# Tuning a helical minibinder against a Paraburkholderia glutaredoxin family protein

Target, a glutaredoxin family protein from Paraburkholderia: MQTRTKPPRLVLYGRAWCHLCDDMHAALAPLAAAAGAQIEVIDVDSDPAFQALYDELVPVLLGDGVELCHYHLDEARVRAALGLGV

Starting binder, 93 residues: SPIKEKVKKFIKEVEKEMSIEELEELIEELEKLPGELAKKGIIIAKEMIKNLEDVKREIDELSDEKLEKFIKQMNRLIRELKRILEELKEIYQ

Predicted starting complex, target first:
């Protein structure tokens, strides 16, 4: 029986050959799994619109379209967004 | 393969000016400087080192698409690092 509210939509903007991006994804994965959230990973170089918005912020993590963090995972903010305890 | 040979040639050209050893020395010098511009330079130089190490280790197993993206990303990092170094010269001269 599921007792949680639906988790936010997580979008991680990154690019190939980006170790900060890999680090953020790896840190996010257990938090997303604990909340039952899916992570959508988007390559900013796939679309000029993404480059215009996020090129200088990569890696950047959004929850329901609102930035949670960039460069490094902010665990406290992500936990709050996912409804996870401290 | 044609992309693997292109990547090998690209690595040789990059390392004529920015070998891993030279990037490590640059990081040591940048660590002596205050400010966010120097910190950004360190991040970029570390990314370049890691990318050079990874491609050399994995070149025979990487897809053509991943190898093409390597060249593009390295060119982006090189351009940004050079811009940062020019700005730092202007600040500290």
């Amino acid at each position: 029986m599921q007792t949680r509210t639906k988790p936010p939509r997580l979008v991680l903007y990154g690019r190939a050959w980006c170790h900060l991006c890999d680090d953020m994804h790896a840190a996010l994965a257990p938090l997303a799994a604990a909340a039952g959230a899916q992570i959508e990973v988007i390559d900013v170089d796939s679309d000029p619109a993404f480059q215009a918005l996020y090129d200088e912020l990569v890696p950047v993590l959004l929850g329901d379209g609102v930035e949670l963090c960039h460069y490094h995972l902010d665990e406290a903010r992500v936990r709050a967004a996912l409804g996870l305890g401290v | 393969s044609p992309i693997k040979e292109k990547v090998k040639k690209f690595i040789k050209e990059v390392e004529k000016e920015m070998s891993i050893e030279e990037l490590e020395e640059l990081i040591e010098e940048l660590e002596k400087l205050p400010g966010e511009l120097a910190k950004k330079g360190i991040i970029i130089a570390k990314e370049m080192i890691k990318n050079l190490e990874d491609v050399k280790r994995e070149i025979d197993e990487l897809s053509d698409e991943k190898l093409e993206k390597f060249i593009k990303q390295m060119n982006r990092l090189i351009r940004e690092l050079k811009r940062i170094l020019e700005e730092l010269k202007e600040i500290y001269q």

The site centered on the target's R15, A16, W17 and C18, which lie in a loop, and the helical H19 and L20 that follow. The acidic D43, D45, D55 and E56 lay around this stretch. All structures and outcomes here came from computer predictions, and none was checked by experiment.

The binder approached with helices 3 and 4. From helix 3, I43, E47, K50, N51 and D54 met the target's C18 to L20 segment. The target's W17 lay among the binder's N51, V55, L62, K66, F70 and Q73. On helix 4, K69 and R76 formed salt bridges with the target's D43 and D45, respectively.

Each candidate was built from, and compared with, the best design up to that point, called the reference. All changes were made in the binder.

## H19 and the acidic pair D55 and E56

The first candidate combined K50I and D54H on helix 3, and predicted binding stayed about the same. Isoleucine rested against the target's H19, as lysine had. Histidine at 54 gave up the aspartate's hydrogen bond to H19 and leaned on the target's W17 instead. Either both changes mattered little or their effects cancelled, and the starting design remained the reference.

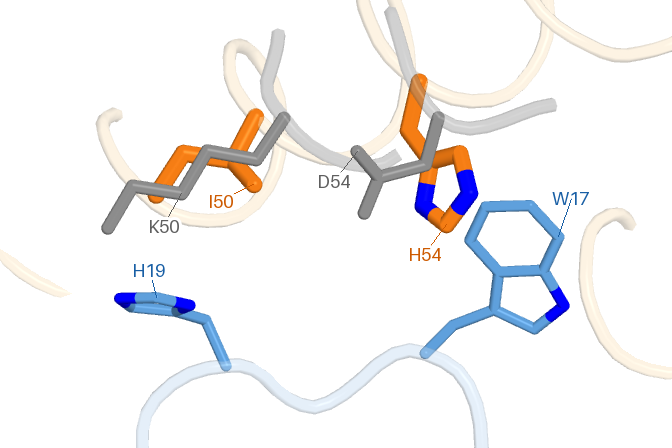
K50I and D54H beside the target's W17 and H19, with old side chains in gray, new ones in orange and target residues in blue. Throughout, dashed lines are the polar contacts of just the one model drawn; some don't hold up in repeat predictions, and the text doesn't count them.

E80W, on helix 4, was predicted to improve binding. The glutamate had made no lasting contact with the target, whereas tryptophan lay against the target's D55 and E56. The binder's R83 also gained a salt bridge with E56. The change probably helped in two ways, removing a negative charge from near an acidic patch and supplying a broad ring to cover it. This candidate became the reference.

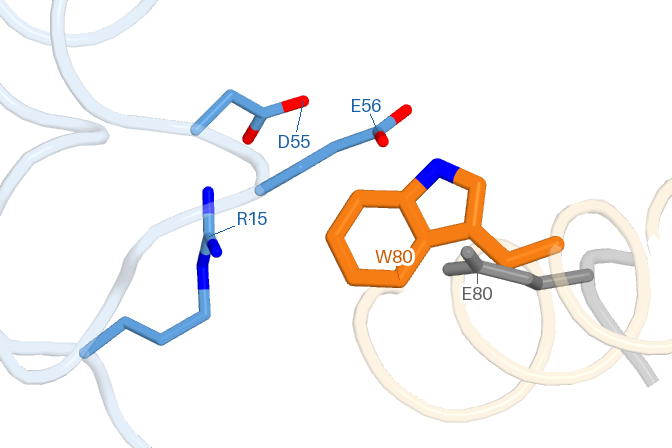
E80W with the target's R15, D55 and E56.

## Around W17 and H19

With F70E, also on helix 4, the binder was far less likely to bind, by the model. Phenylalanine had packed against the target's W17, and with glutamate the complex could no longer be placed reliably. A carboxylate is costly to shield from water and is a poor substitute for an aromatic ring against a tryptophan, which likely accounted for the loss. F70 was kept.

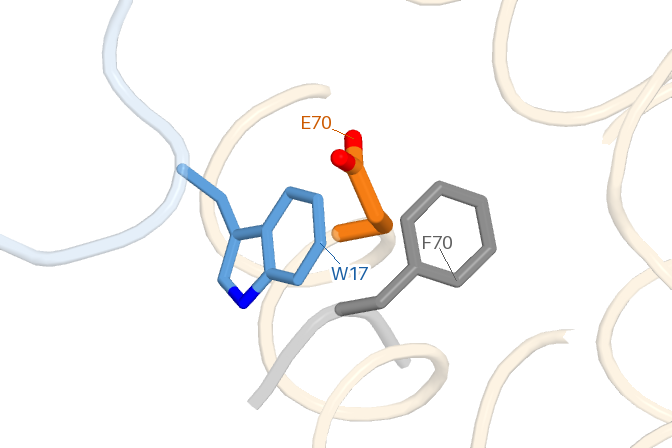
F70E next to the target's W17.

N51V, on helix 3, made no appreciable difference to expected affinity. Asparagine had touched the target's W17 and hydrogen-bonded to both its backbone and H19. Valine kept only the packing on W17. Elsewhere, the binder's E47 picked up contact with the target's C18, and its W80 formed a hydrogen bond to E56. The asparagine's bonds thus seemed dispensable or easily offset, but with no advantage to valine, the reference stood.

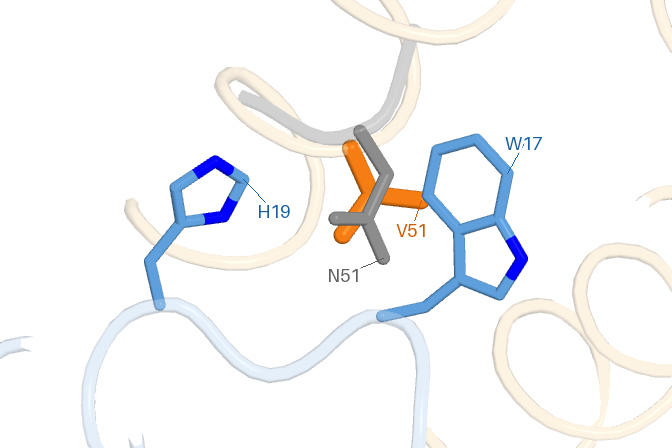
N51V with the target's W17 and H19.

Pairing K50L with E65D gave a predicted gain. Leucine took over the lysine's place against the target's H19, while position 65, on helix 4, had no consistent target contact as either acid. The E47 contact with C18 and the W80 hydrogen bond to E56 appeared here too, though they had brought no net gain in the previous candidate.

Leucine suits a helix and can cover a histidine ring without bringing a charge along, so it was the more plausible contributor. Neither change was tested alone, however, and the credit belonged to the pair. Both joined E80W in the new reference.

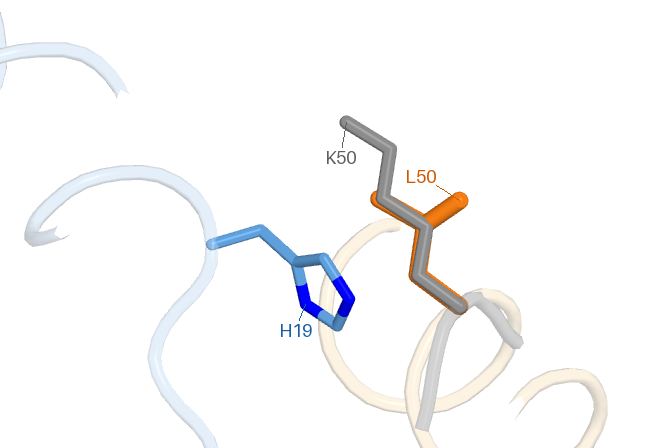
K50L against the target's H19.

The candidate carrying N51Y and R76E was predicted to weaken binding severely. It yielded no trustworthy arrangement of the two proteins, so there were no new contacts to read. Tyrosine may have been too bulky for the asparagine's spot beside the target's W17 and H19. On helix 4, glutamate reversed the charge of a residue that had paired with the target's D45. Either could have done the damage, and neither was carried forward.

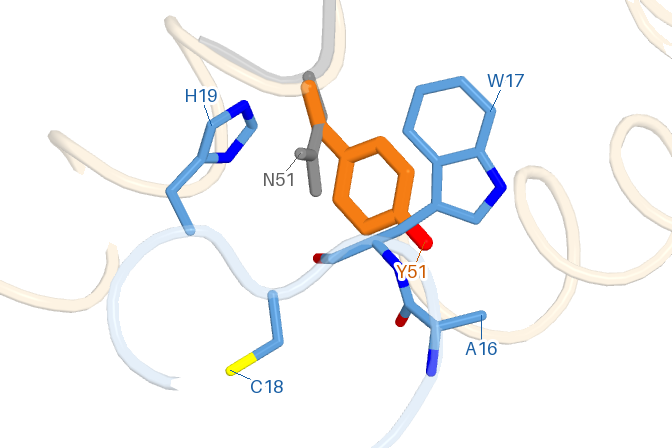
N51Y, laid onto the earlier design's pose, with the target's A16, W17, C18 and H19.

## The target's helix start and the loop before it

E47Y, on helix 3, was expected to reduce affinity sharply. Glutamate had packed against the target's C18 and H19 and hydrogen-bonded to the backbone of H19 and L20. Tyrosine only touched L20. The first turn of a helix exposes backbone NH groups that lack partners within the helix, and a carboxylate suits them in both shape and charge. The tyrosine apparently could not serve as that cap, and the change was dropped.

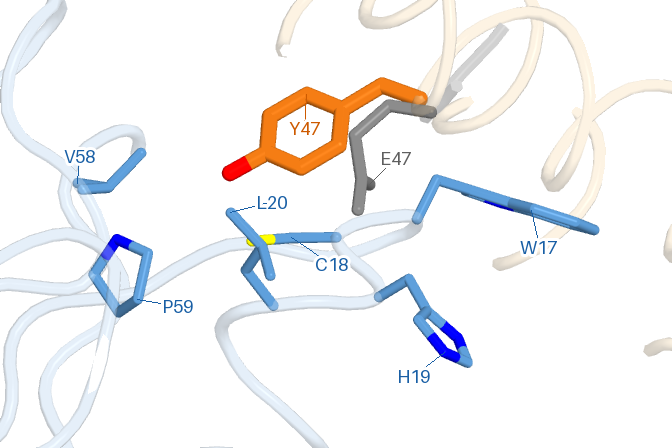
E47Y among the target's W17, C18, H19, L20, V58 and P59.

E47H together with D54S also produced a large predicted loss. Histidine kept the backbone hydrogen bonds to the target's H19 and L20 and packed along C18 to L20. Serine at 54 lost the bond to H19 and only grazed W17. The hydrogen bonds from the binder's N51 to H19 and from W80 to E56 disappeared as well.

A hydrogen bond that survives in a model need not be as strong as the one it replaced. Removing two acids from around H19 may have mattered more than keeping the geometry, though their shares could not be separated. The reference was unchanged.

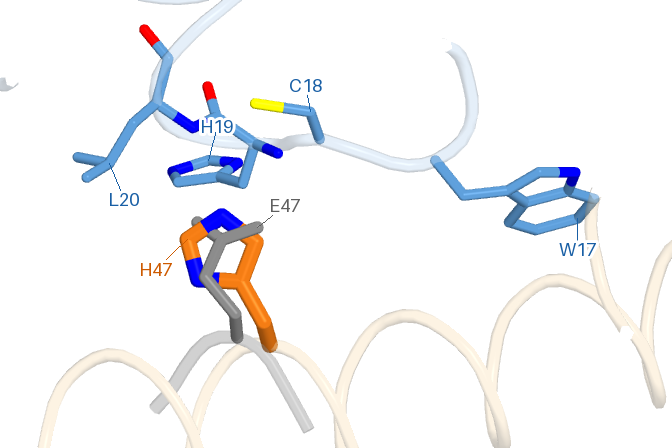
E47H with the target's W17, C18, H19 and L20.

F70L and Q73W, made together on helix 4, were predicted to impair binding greatly. Leucine still touched the target's W17. Tryptophan at 73 reached further than glutamine had, contacting R15, W17 and C18 and hydrogen-bonding to the W17 backbone. The binder's I43 also met the target's H72, and its D54 met W17.

Against those additions, W80 lost its packing on D55 and its bond to E56, and N51 lost its bond to H19. The bulky ring may have shifted the binder, or leucine may have fitted W17 less well than phenylalanine. New contacts did not make a better interface, and the pair was discarded.

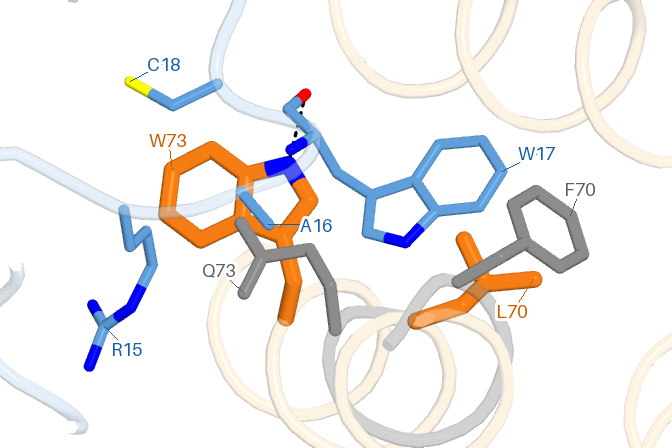
Q73W and F70L near the target's R15, A16, W17 and C18.

K69F left the binder less likely to bind, by the model. Both side chains at this helix 4 position packed against the target's A16, so the contacts did not explain the result. Lysine had paired with the target's D43 in the starting design, and although that bridge was absent from the reference, a positive charge may still have been useful nearby. K69 stayed.

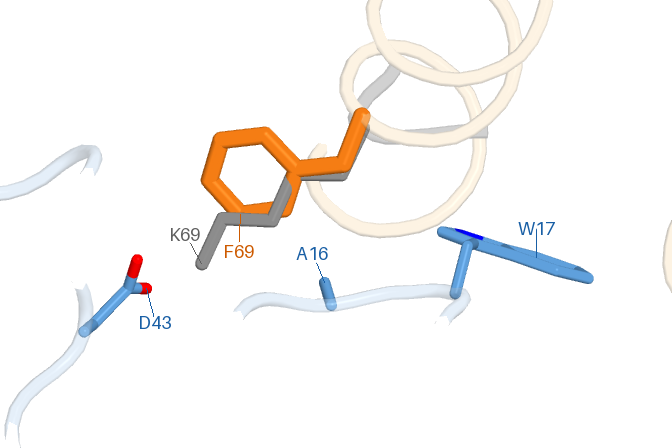
K69F with the target's A16, W17 and D43.

When E47Y was combined with D54Y, the outcome was a steep predicted loss. The model found no dependable binding position once both acids, which had hydrogen-bonded to the target's H19 and L20 region, were replaced with large rings. E47Y had already been very damaging alone, so this candidate said little about tyrosine at 54. It was set aside.

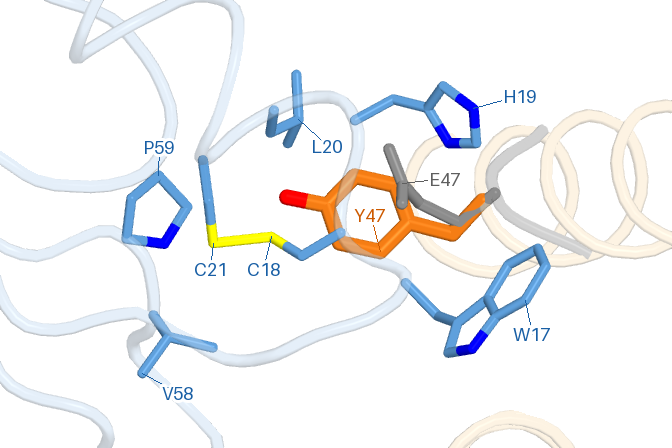
E47Y, laid onto the earlier design's pose, with the target's W17, C18, H19, L20, C21, V58 and P59.

## From the edge of W17 to R15 and the nearby acids

Predicted binding was essentially unaffected by V55A on helix 3. Alanine still touched the target's W17, as valine had, which suggested that valine's extra bulk added little to this part of the pocket. The reference kept V55.

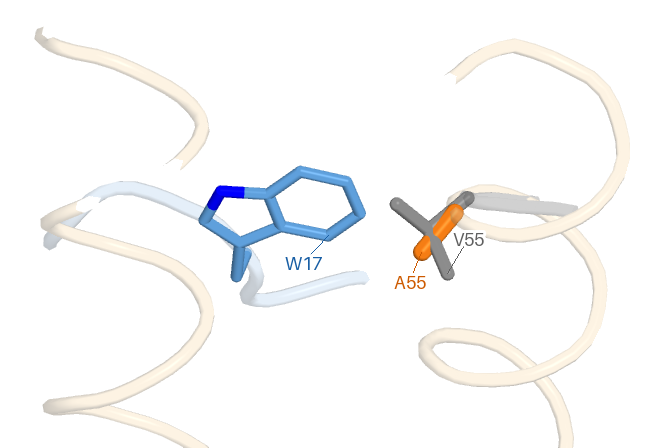
V55A beside the target's W17.

L50I with R76N was expected to reduce affinity. Isoleucine preserved the packing on the target's H19. The arginine at 76 had lain against the target's R15, despite their like charges, and formed a salt bridge with D45, whereas asparagine merely brushed R15 and D55. The binder's Q73 gained contact with R15, but N51 and D54 lost their hydrogen bonds to H19, and E47 lost contact with C18. Either the missing bridge or the disturbance around H19 could have been responsible, and neither change was kept.

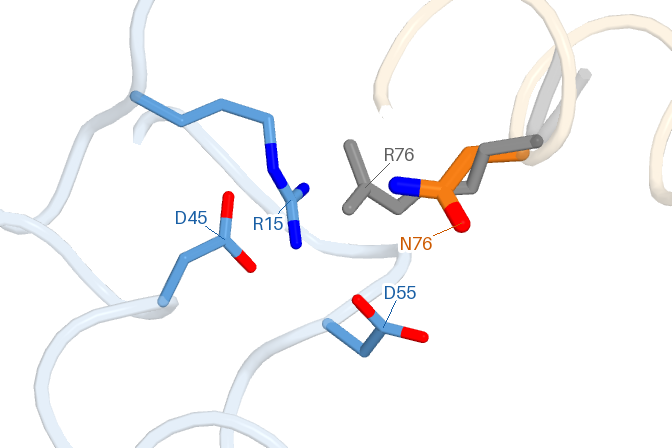
R76N with the target's R15, D45 and D55.

R76A on its own was predicted to weaken binding substantially. Alanine had no stable contact with the target, and a new hydrogen bond from the binder's Q73 to the target's R15 did not make up for it. This isolated the value of the arginine, which was retained. Its bridge to D45 and its packing on R15 apparently outweighed any repulsion between the two positive charges.

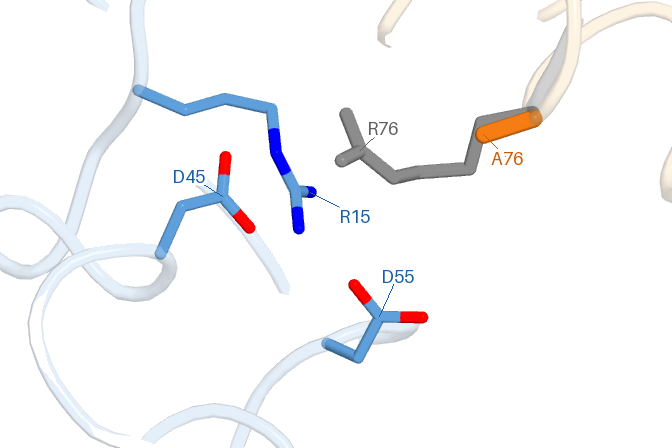
R76A with the target's R15, D45 and D55.

N51D came out about level with the reference in predicted binding and was not adopted. Aspartate kept the packing on the target's W17 and the hydrogen bond to H19, but lost the bond to the W17 backbone. The binder's E47 traded its bond to the L20 backbone for an additional one to H19. As with valine, a compact residue seemed sufficient at 51.

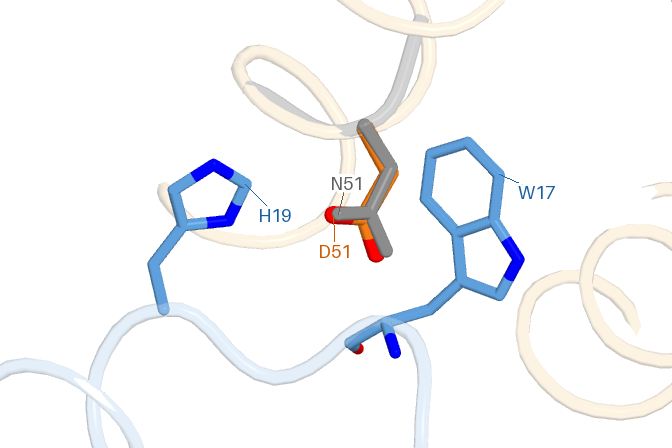
N51D with the target's W17 and H19.

E47Q was predicted to impair binding. Although nearly the same shape as glutamate, glutamine lost the backbone hydrogen bonds to the target's H19 and L20 and the packing on C18 and H19, and only rested against L20. This was the clearest hint that the negative charge itself mattered at the start of the target's helix. Glutamate remained in place.

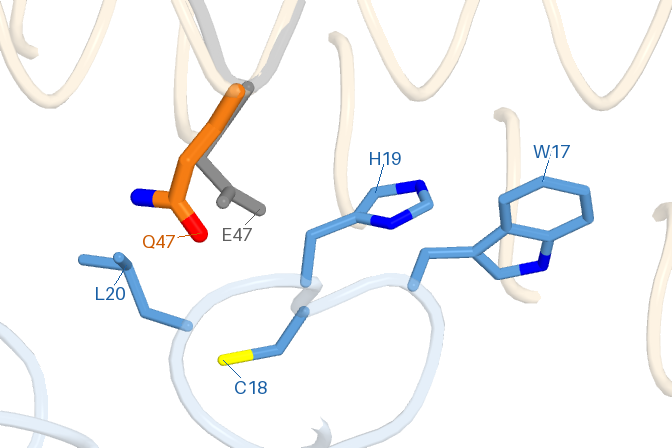
E47Q with the target's W17, C18, H19 and L20.

W80N brought a predicted loss. Tryptophan had covered the target's D55 and E56 and hydrogen-bonded to E56, while the shorter asparagine scarcely reached E56. Since asparagine is also neutral, removing the original glutamate's charge probably was not the whole benefit of E80W, and the large ring appeared to contribute too. W80 was kept.

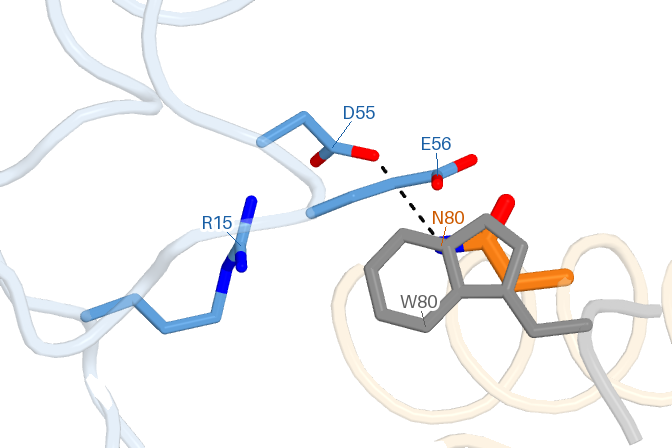
W80N with the target's R15, D55 and E56.

## The whole interface

The best design carried K50L, E65D and E80W: SPIKEKVKKFIKEVEKEMSIEELEELIEELEKLPGELAKKGIIIAKEMILNLEDVKREIDELSDDKLEKFIKQMNRLIRWLKRILEELKEIYQ

By the model, it was far more likely to bind than the starting design, and its interface was predicted with confidence. It preserved the grip around the target's W17 and H19 and extended to E56, which met the binder's W80 and formed salt bridges with K40 and R83.

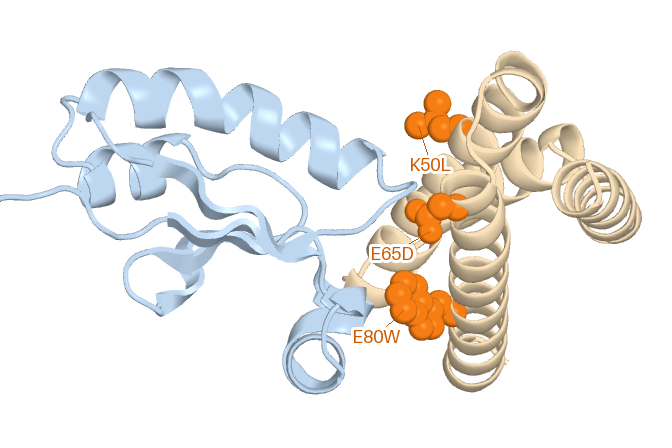
The whole final complex, with the target in pale blue, the binder in pale orange and side chains that differ from the start as orange spheres.

The predictions favored four main binder positions for this target. They called for glutamate at 47 to cap the backbone of the target's H19 and L20, and a nonpolar side chain at 70, best supported as phenylalanine, against W17. They also favored arginine at 76 to reach the target's D45 alongside R15, and tryptophan at 80 over D55 and E56. Lysine was preferred to phenylalanine at 69, and leucine at 50 was supported only in combination with D65. There was more freedom at 51, which accepted valine or aspartate, and at 55, which accepted alanine.

The predictions argued against neutral replacements at 47, an acid at 70, and short side chains at 76 or 80. Large aromatics at 51 or 73, and serine or tyrosine at 54, also deserved caution, though each was tried only alongside another change.